Side-chain swaps in an antibody Fv modelled against GTA-gp10

The target is the phage tail tube protein GTA-gp10 from Sphingomonadales.

Target sequence: MRGEAALRVGGAAITLRPTFARLVAAEGELGSLFALVERAADGRITLAEMVALFWHCRHDAPESVTRERLGEAVAEAGLAAVTPVLKLLLRQVLAGR

Starting Fv, with each chain numbered sequentially: VH: QVQLQESGPGLVKPSETLSLTCTVSGFSVSSSQWHWVRQAPGKGLEWLGVIGPKGYEEYNTPFTSRLTISVDTSKNQFSLKLSSVTAADTAVYYCARDRHWTLDHWGQGTLVTVSS VL: EIVLTQSPDFQSVTPKEKVTITCRASQSAPILLHWYQQKPDQSPKLLIKHVSTLESGIPSRFSGSGSGTDFTLTINSLEAEDAATYYCQQNFVDPETFGQGTKLEIK

This is the structural model for those sequences.
């Protein structure tokens, strides 16, 4: 099913898997994830917010993948390349926690 | 100002490949997702697929075996190839830009007729 | 796949009337539901994005509402130029789908 996504950070491919526990942790940092979806849909999501969501949803990432490196990879890839990944993660929020 | 223009043959024979190009001006093809949508005469809109930078692509289920969408960044274009066409593929074909998960700009459309 | 069913398929309307078009989704499509207007021999034009947000340049007589599986496009004082076919569209799950369309004609 399409609950997972992948993102490249340097030479590593990182799986993003939005489990309930990870989404709850993300909500602790980001506030309401429903509100985040609304901002994303309006193009008002910030780089920091995207990185935070991706960070909380990382699965089995190597220790060499730090949050700073993840942020750099997202910035380098650009919005158009990460928008499908963001949509897949936020779909899990909208479908249920 | 973003403008999209479809181009390609208006007539294609059955069993051949339909090939269309969307030329994008006023915006980089590398900066968005790009869609193809079609409309058979007198019918509704049918989503065909999407392509994005860095290899993202998705196709509507009936088309997965015969539809390919591609991007040419040097020409600022993206393209559609639909193989093994039949009369059922006769339609106006639209290209569209995806911004903020909506199709906010559309080409004017090009009619492709599949006929012997 | 989410099937979008619009109602009505066709409506003949008088200028200045309020018009309501509905879109029902076969499963929930929260937020990622949009409305397009297509005038005869023209491309579709985005009217309403994300259920209820008007696209820039769209007259305020258009509004959108709804949640879950039931969505509505409203035209609050129909003008002659609003004669068109209207489509709802979801891109919450792949494949993206459109409703079958609602054609409005002026009496």
């Amino acid at each position: 099913m399409r609950g997972e996504a992948a993102l490249r950070v340097g030479g590593a491919a990182i799986t993003l898997r939005p489990t309930f526990a990870r989404l709850v942790a993300a909500e602790g940092e980001l506030g309401s994830l429903f509100a985040l979806v609304e901002r994303a849909a309006d193009g008002r999501i910030t780089l920091a917010e995207m990185v935070a969501l991706f960070w909380h949803c990382r699965h089995d990432a190597p220790e060499s993948v730090t949050r700073e490196r993840l942020g750099e990879a997202v910035a380098e890839a650009g919005l158009a390349a990460v928008t499908p990944v963001l949509k897949l993660l936020l779909r899990q929020v909208l479908a249920g926690r | 100002q973003v403008q999209l223009q479809e181009s390609g043959p208006g007539l294609v024979k059955p069993s051949e490949t339909l090939s269309l190009t969307c030329t994008v001006s006023g915006f980089s093809v590398s900066s968005s997702q790009w869609h193809w949508v079609r409309q058979a005469p007198g019918k509704g809109l049918e989503w065909l697929g999407v392509i994005g930078p860095k290899g993202y692509e998705e196709y509507n289920t009936p088309f997965t075996s015969r539809l390919t969408i591609s991007v040419d960044t040097s020409k600022n274009q993206f393209s559609l190839k639909l193989s093994s066409v039949t009369a059922a593929d006769t339609a106006v074909y639209y290209c569209a830009r995806d911004r903020h998960w909506t199709l906010d700009h559309w080409g004017q459309g090009t009619l492709v007729t599949v006929s012997s | 796949e989410i099937v979008l069913t619009q109602s009505p398929d066709f409506q003949s309307v008088t200028p200045k009337e309020k018009v309501t078009i509905t879109c029902r989704a076969s499963q929930s499509a929260p937020i990622l539901l949009h409305w397009y207007q297509q005038k005869p021999d023209q491309s579709p034009k985005l009217l309403i994005k994300h259920v209820s947000t008007l696209e820039s340049g769209i007259p305020s007589r258009f509004s959108g509402s709804g949640s879950g599986t039931d969505f509505t496009l409203t035209i609050n004082s129909l003008e002659a130029e609003d004669a068109a076919t209207y489509y709802c569209q979801q891109n919450f799950v792949d494949p993206e789908t459109f409703g079958q369309g609602t054609k409005l004609e002026i009496k």

The structures and binding changes described for each variant are computed predictions, not measurements.

1. Light P30Y is predicted to be favorable for binding. In the starting design, this CDR-L1 proline rests against target L94. The tyrosine keeps that contact and adds a hydrogen bond to the backbone of the same residue, which a proline side chain cannot form. Elsewhere, heavy Q33 gains a hydrogen bond to target T83. The added polar contacts plausibly account for the improvement, and the swap is carried forward.

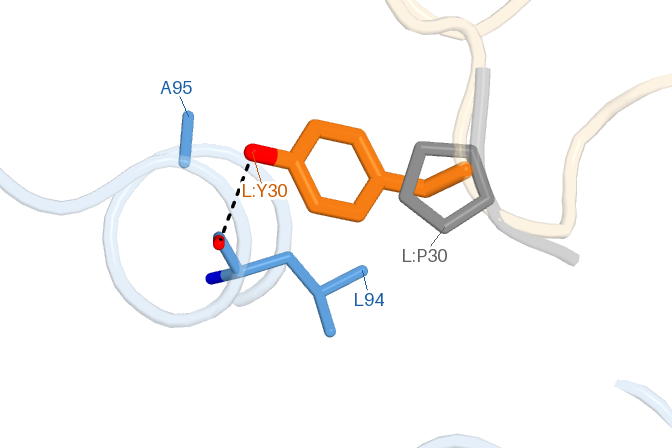
Light P30Y beside target L94 and A95, with the old side chain in gray, the new one in orange and the target's residues in blue. Throughout, dashed lines are the polar contacts of just the one model drawn; the description keeps to bonds found in a majority of the models.

2. Relative to the best design so far, heavy W101L sharply reduces predicted binding. The CDR-H3 tryptophan lies against target A40, A41, L86, K87 and L90, bridging two helical stretches that are far apart in sequence. With leucine, the Fv cannot be placed on the target with confidence, so no new contacts can be described. Leucine is also hydrophobic, which suggests that this site needs the breadth of the indole ring as well as its nonpolar character. The tryptophan stays.

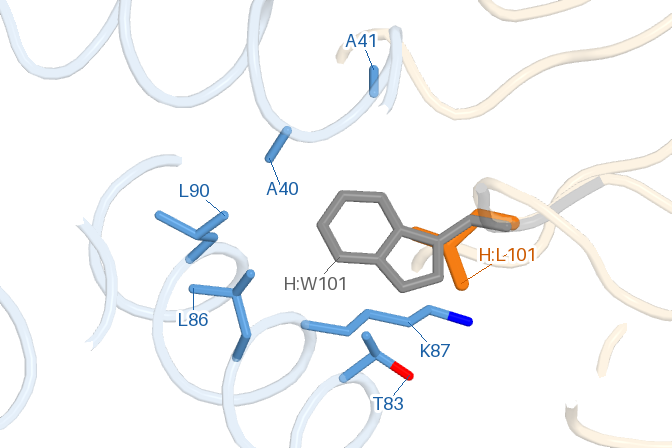
Heavy W101L, laid onto the earlier design's pose, among target A40, A41, T83, L86, K87 and L90.

3. With light L32F, the predicted affinity of the binder for the target rises. The CDR-L1 leucine only grazes target K87, whereas the phenylalanine settles against it. A lysine carries a run of methylene groups beneath its charged tip, and the longer, flatter aromatic side chain probably covers these better than leucine does. Light F32 joins light Y30 in the best design so far.

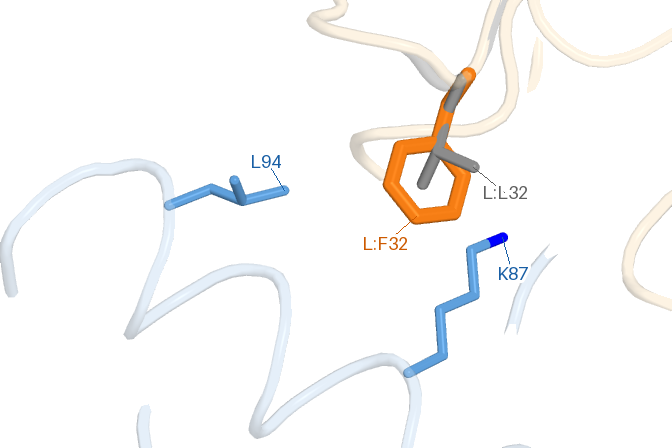
Light L32F with target K87 and L94.

4. According to the structural model, heavy Y56M decreases binding to the target. The CDR-H2 tyrosine sits against target P84, while the methionine finds no lasting partner, and the hydrogen bond from heavy Q33 to target T83 also disappears. Aromatic rings pair well with proline rings, and a flexible thioether chain seems a poor substitute here. The swap is dropped.

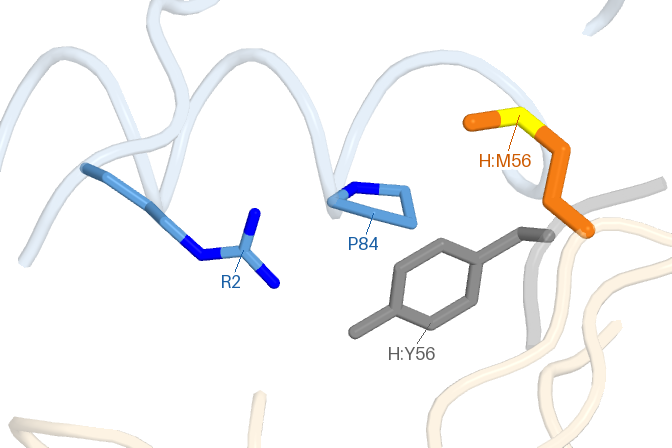
Heavy Y56M with target R2 and P84.

5. Light I31Y is predicted to be unfavorable for binding. The isoleucine, in CDR-L1, makes a hydrophobic contact with target V37. Despite its greater size, the tyrosine only brushes target V37 and E38. In this variant it lies between light Y30 and F32, and one possible reading is that three consecutive aromatic residues cannot all seat themselves well. The best design so far keeps its isoleucine.

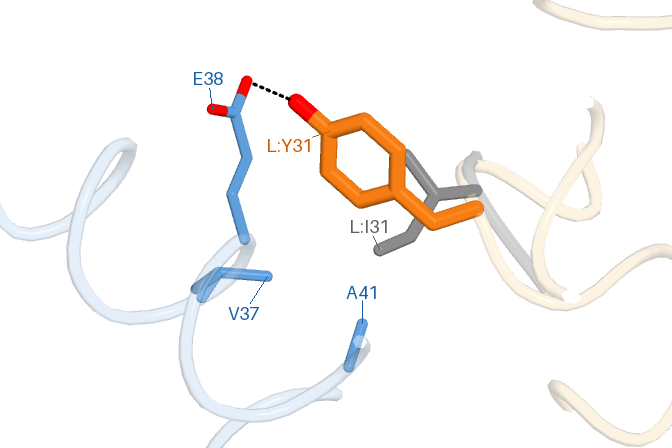
Light I31Y with target V37, E38 and A41.

6. Heavy E58Q does essentially nothing to modelled binding, relative to the best design so far. The CDR-H2 glutamate forms a salt bridge with target R2, and the uncharged glutamine has no persistent contact with the target. Heavy Q33 again loses its hydrogen bond to target T83. Neither interaction appears to contribute much, perhaps because water can satisfy these polar groups about as well. The swap is not carried forward.

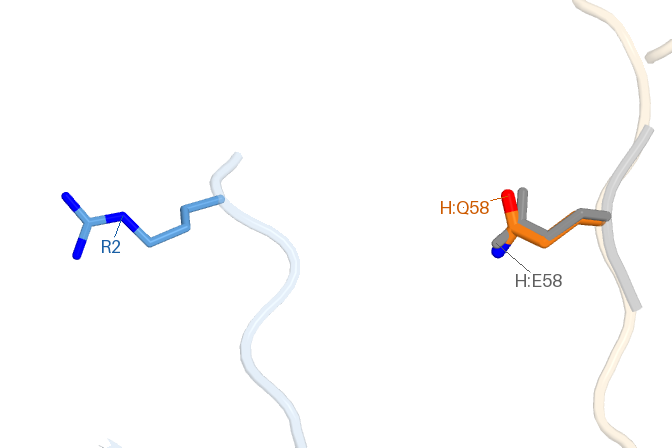
Heavy E58Q with target R2.

7. With heavy Y56N, the computed affinity for the target falls. Like methionine in trial 4, asparagine fails to maintain the tyrosine's contact with target P84, and the bond between heavy Q33 and target T83 is lost. Because trial 6 gives up that bond at no evident cost, the missing ring against the proline is the likelier cause. Neither a flexible nonpolar chain nor a short amide replaces the tyrosine, which is retained.

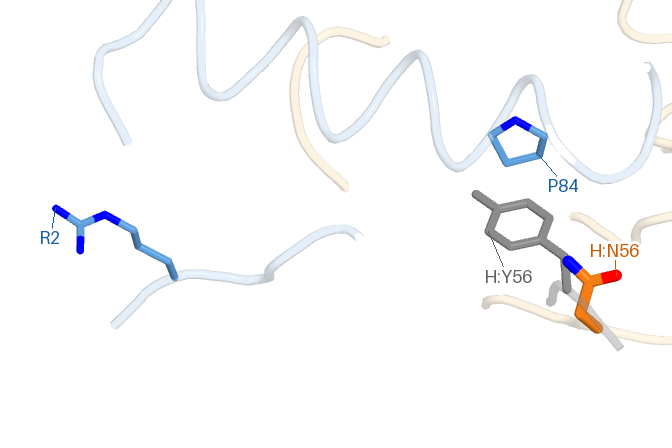
Heavy Y56N with target R2 and P84.

8. In the model, light F92D greatly decreases binding to the target. The CDR-L3 phenylalanine covers target R91, L94 and A95, and the aspartate variant has no reliable bound arrangement. An acidic residue might seem a natural partner for the arginine, but the leucine, the alanine and the arginine's own aliphatic stem make a largely nonpolar patch. Aspartate probably leaves this patch uncovered and brings a charge that is costly to bury. The phenylalanine is kept.

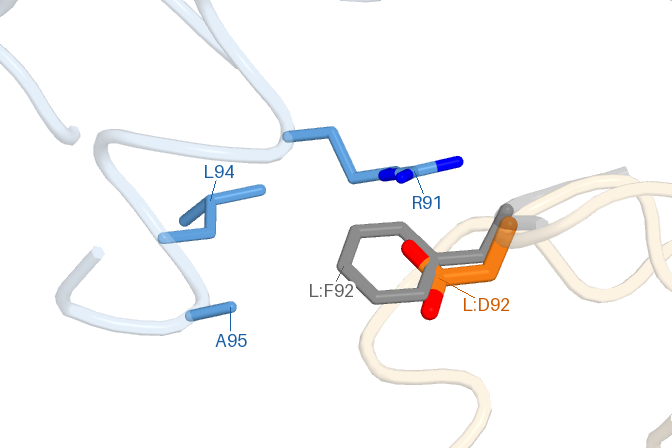
Light F92D, laid onto the earlier design's pose, with target R91, L94 and A95.

9. Together, light Y30P and light I31Y are predicted to be favorable for binding. The restored proline still touches target L94 but gives up the hydrogen bond to its backbone. Light Y31 now lies across target V37, E38, A41 and L94, of which the isoleucine reaches only the first. Light F32 also gains target L94 and heavy W101 gains target T83, while heavy Q33 loses its hydrogen bond to that threonine. This variant differs from that of trial 5 only at light position 30, so the tyrosine at 31 fares better beside proline than beside another tyrosine. The compact, rigid proline may leave room for the ring or shape the loop to present it. Both swaps are carried forward, along with light F32.

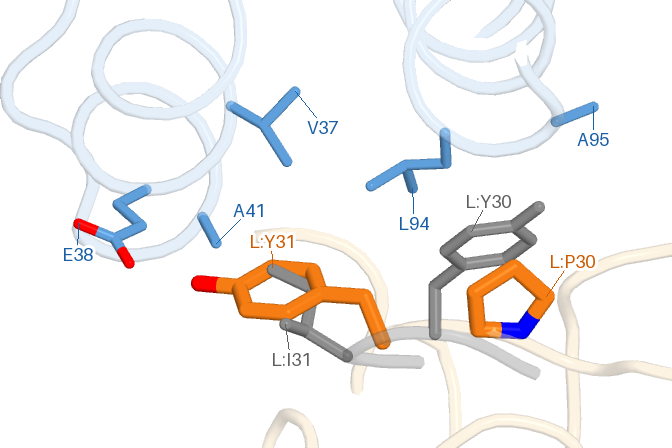
Light Y30P and I31Y with target V37, E38, A41, L94 and A95.

10. Compared with the best design so far, heavy P53S with heavy Y56S strongly reduces predicted binding. In CDR-H2, the proline fits against target A80 and A81, and the tyrosine against target P84. Heavy S53 scarcely reaches the alanines, and heavy S56 holds no stable contact. Heavy Q33 also loses its hydrogen bond to the backbone of target A80, and light P30 parts from target L94, so the disturbance extends to both chains. Small polar side chains seem ill suited to this nonpolar stretch of helix, although the loss cannot be divided between the two swaps. Neither is kept.

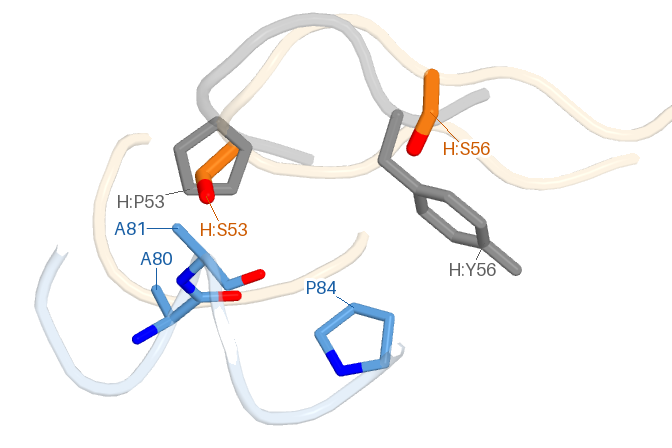
Heavy P53S and Y56S with target A80, A81 and P84.

11. With heavy S32A, predicted affinity stays about where it was. This CDR-H1 residue makes only glancing contact with target A80, whether it is serine or alanine. The hydroxyl group therefore appears to do little at the interface, and the best design so far is unchanged.

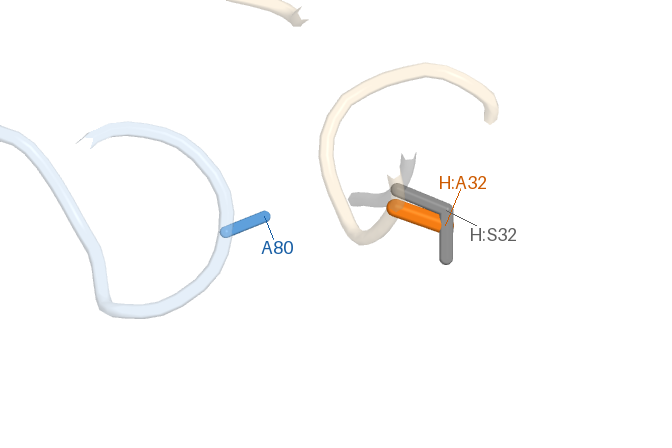
Heavy S32A with target A80.

12. According to the model, heavy Y56H with heavy W101F greatly decreases binding to the target. Beforehand, the tyrosine meets target P84 and the tryptophan spans target A40, A41, T83, L86, K87 and L90. Afterward, the position of the Fv is too uncertain for contacts to be assigned. Both replacements are aromatic but smaller, so aromatic character alone seems insufficient at one or both sites. Neither swap is tested singly, and both are discarded.

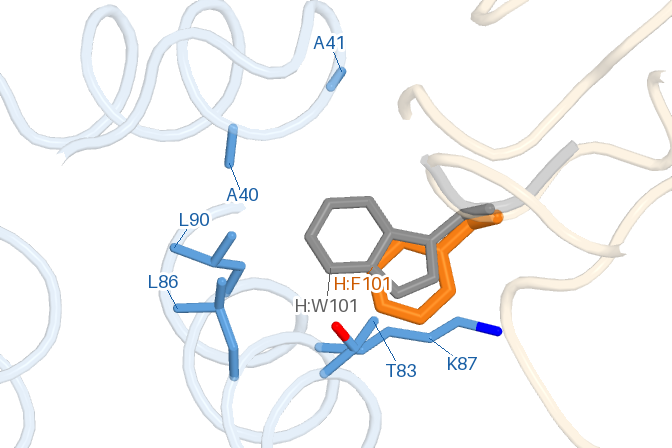
Heavy W101F, laid onto the earlier design's pose, among target A40, A41, T83, L86, K87 and L90.

13. The combination of heavy K54S and light F92P is predicted to be highly unfavorable for binding. The CDR-H2 lysine leans on target A81, while the phenylalanine lies against target R91 and L94 and hydrogen-bonds through its own backbone to the arginine. The variant yields no dependable complex. Proline removes the aromatic ring and constrains the backbone, and harm from this would agree with trial 8, but the lysine swap may also contribute. Both original residues remain.

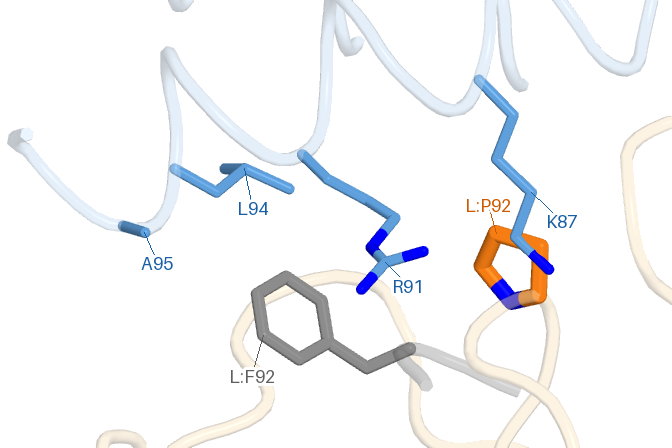
Light F92P, laid onto the earlier design's pose, with target K87, R91, L94 and A95.

14. Relative to the best design so far, heavy W101L with light Y31I severely reduces computed binding. Each of the replaced rings links the target's helix around A41 to its helical stretch from T83 to L94. With branched aliphatic residues in their place, the model settles on no trustworthy binding mode. Heavy W101L is very damaging by itself in trial 2 and may suffice to explain this result, so little can be inferred about the light-chain swap. Neither is adopted.

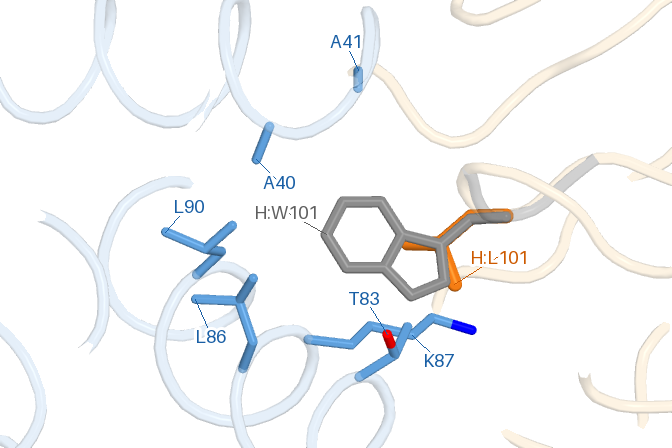
Heavy W101L, superimposed on the earlier design's pose, with target A40, A41, T83, L86, K87 and L90.

15. With heavy H100G and light P30Y, predicted affinity falls steeply. The CDR-H3 histidine contacts target A41 and G43, whereas glycine only skims the alanine and may loosen the loop next to heavy W101. Light Y30 touches target L94 and A95, but without the hydrogen bond seen in trial 1. Light Y31 loses target L94, and light F92 loses its backbone hydrogen bond to target R91. A new hydrogen bond from heavy W101 to the backbone of target T83 and a contact between light F92 and target A95 do not compensate. Trials 5 and 9 already indicate that the adjacent tyrosines are a poor pairing, so the fall cannot be assigned to the glycine alone. Both swaps are set aside.

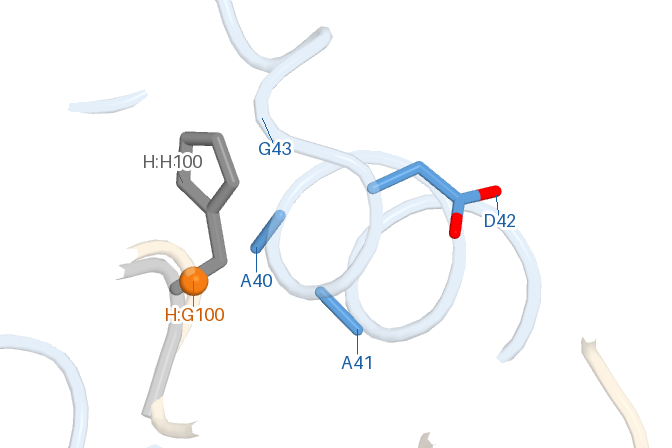
Heavy H100G with target A40, A41, D42 and G43.

16. According to the structural model, light F32W leaves binding to the target essentially unaffected. The phenylalanine contacts target K87 and L94. The tryptophan keeps both and extends to target L90 and R91, while light F92 picks up target A95. The contacts do not explain why this wider footprint brings no clear gain. The position tolerates the larger ring, but phenylalanine is retained.

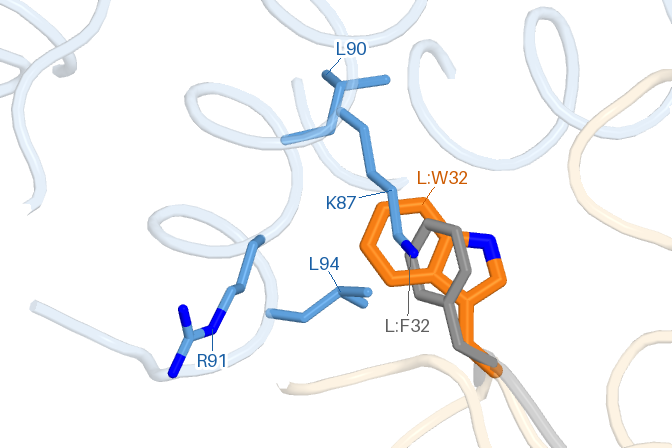
Light F32W with target K87, L90, R91 and L94.

The best design overall is that of trial 9. It differs from the start only by light I31Y and L32F, since light position 30 has returned to proline. Its predicted binding is far better than that of the starting design, and its interface is modelled with confidence.

Final Fv: VH: QVQLQESGPGLVKPSETLSLTCTVSGFSVSSSQWHWVRQAPGKGLEWLGVIGPKGYEEYNTPFTSRLTISVDTSKNQFSLKLSSVTAADTAVYYCARDRHWTLDHWGQGTLVTVSS VL: EIVLTQSPDFQSVTPKEKVTITCRASQSAPYFLHWYQQKPDQSPKLLIKHVSTLESGIPSRFSGSGSGTDFTLTINSLEAEDAATYYCQQNFVDPETFGQGTKLEIK

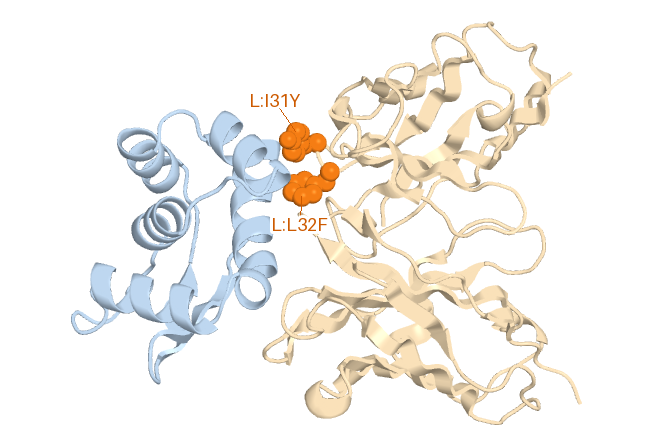
The whole final complex, with the target in pale blue, the binder in pale orange and the side chains that differ from the start, light Y31 and F32, as orange spheres.

For this target, the predictions favor a binder that lays aromatic rings over a largely nonpolar helical surface. Heavy W101 and light F92 are the clearest anchors, as a single swap at either causes a large loss. The former bridges target A40 and A41 to the stretch from target T83 to L90, and the latter covers target R91 and L94. Heavy position 56 favors tyrosine against target P84, and light position 32 favors phenylalanine or tryptophan against target K87. Tyrosine at light position 31 reaches from target V37 to L94 when light position 30 is proline. Heavy P53, K54 and H100 are reasonable to preserve, although the evidence for them comes only from paired swaps.

The predictions disfavor smaller side chains at heavy position 101, aspartate in place of the ring at light position 92, flexible or small polar replacements for heavy Y56, and tyrosines at both light positions 30 and 31. They are largely indifferent to the hydroxyl of heavy S32 and to the salt bridge from heavy E58 to target R2. What they chiefly reward is close aromatic packing, with each ring chosen to suit its neighbors in the loop.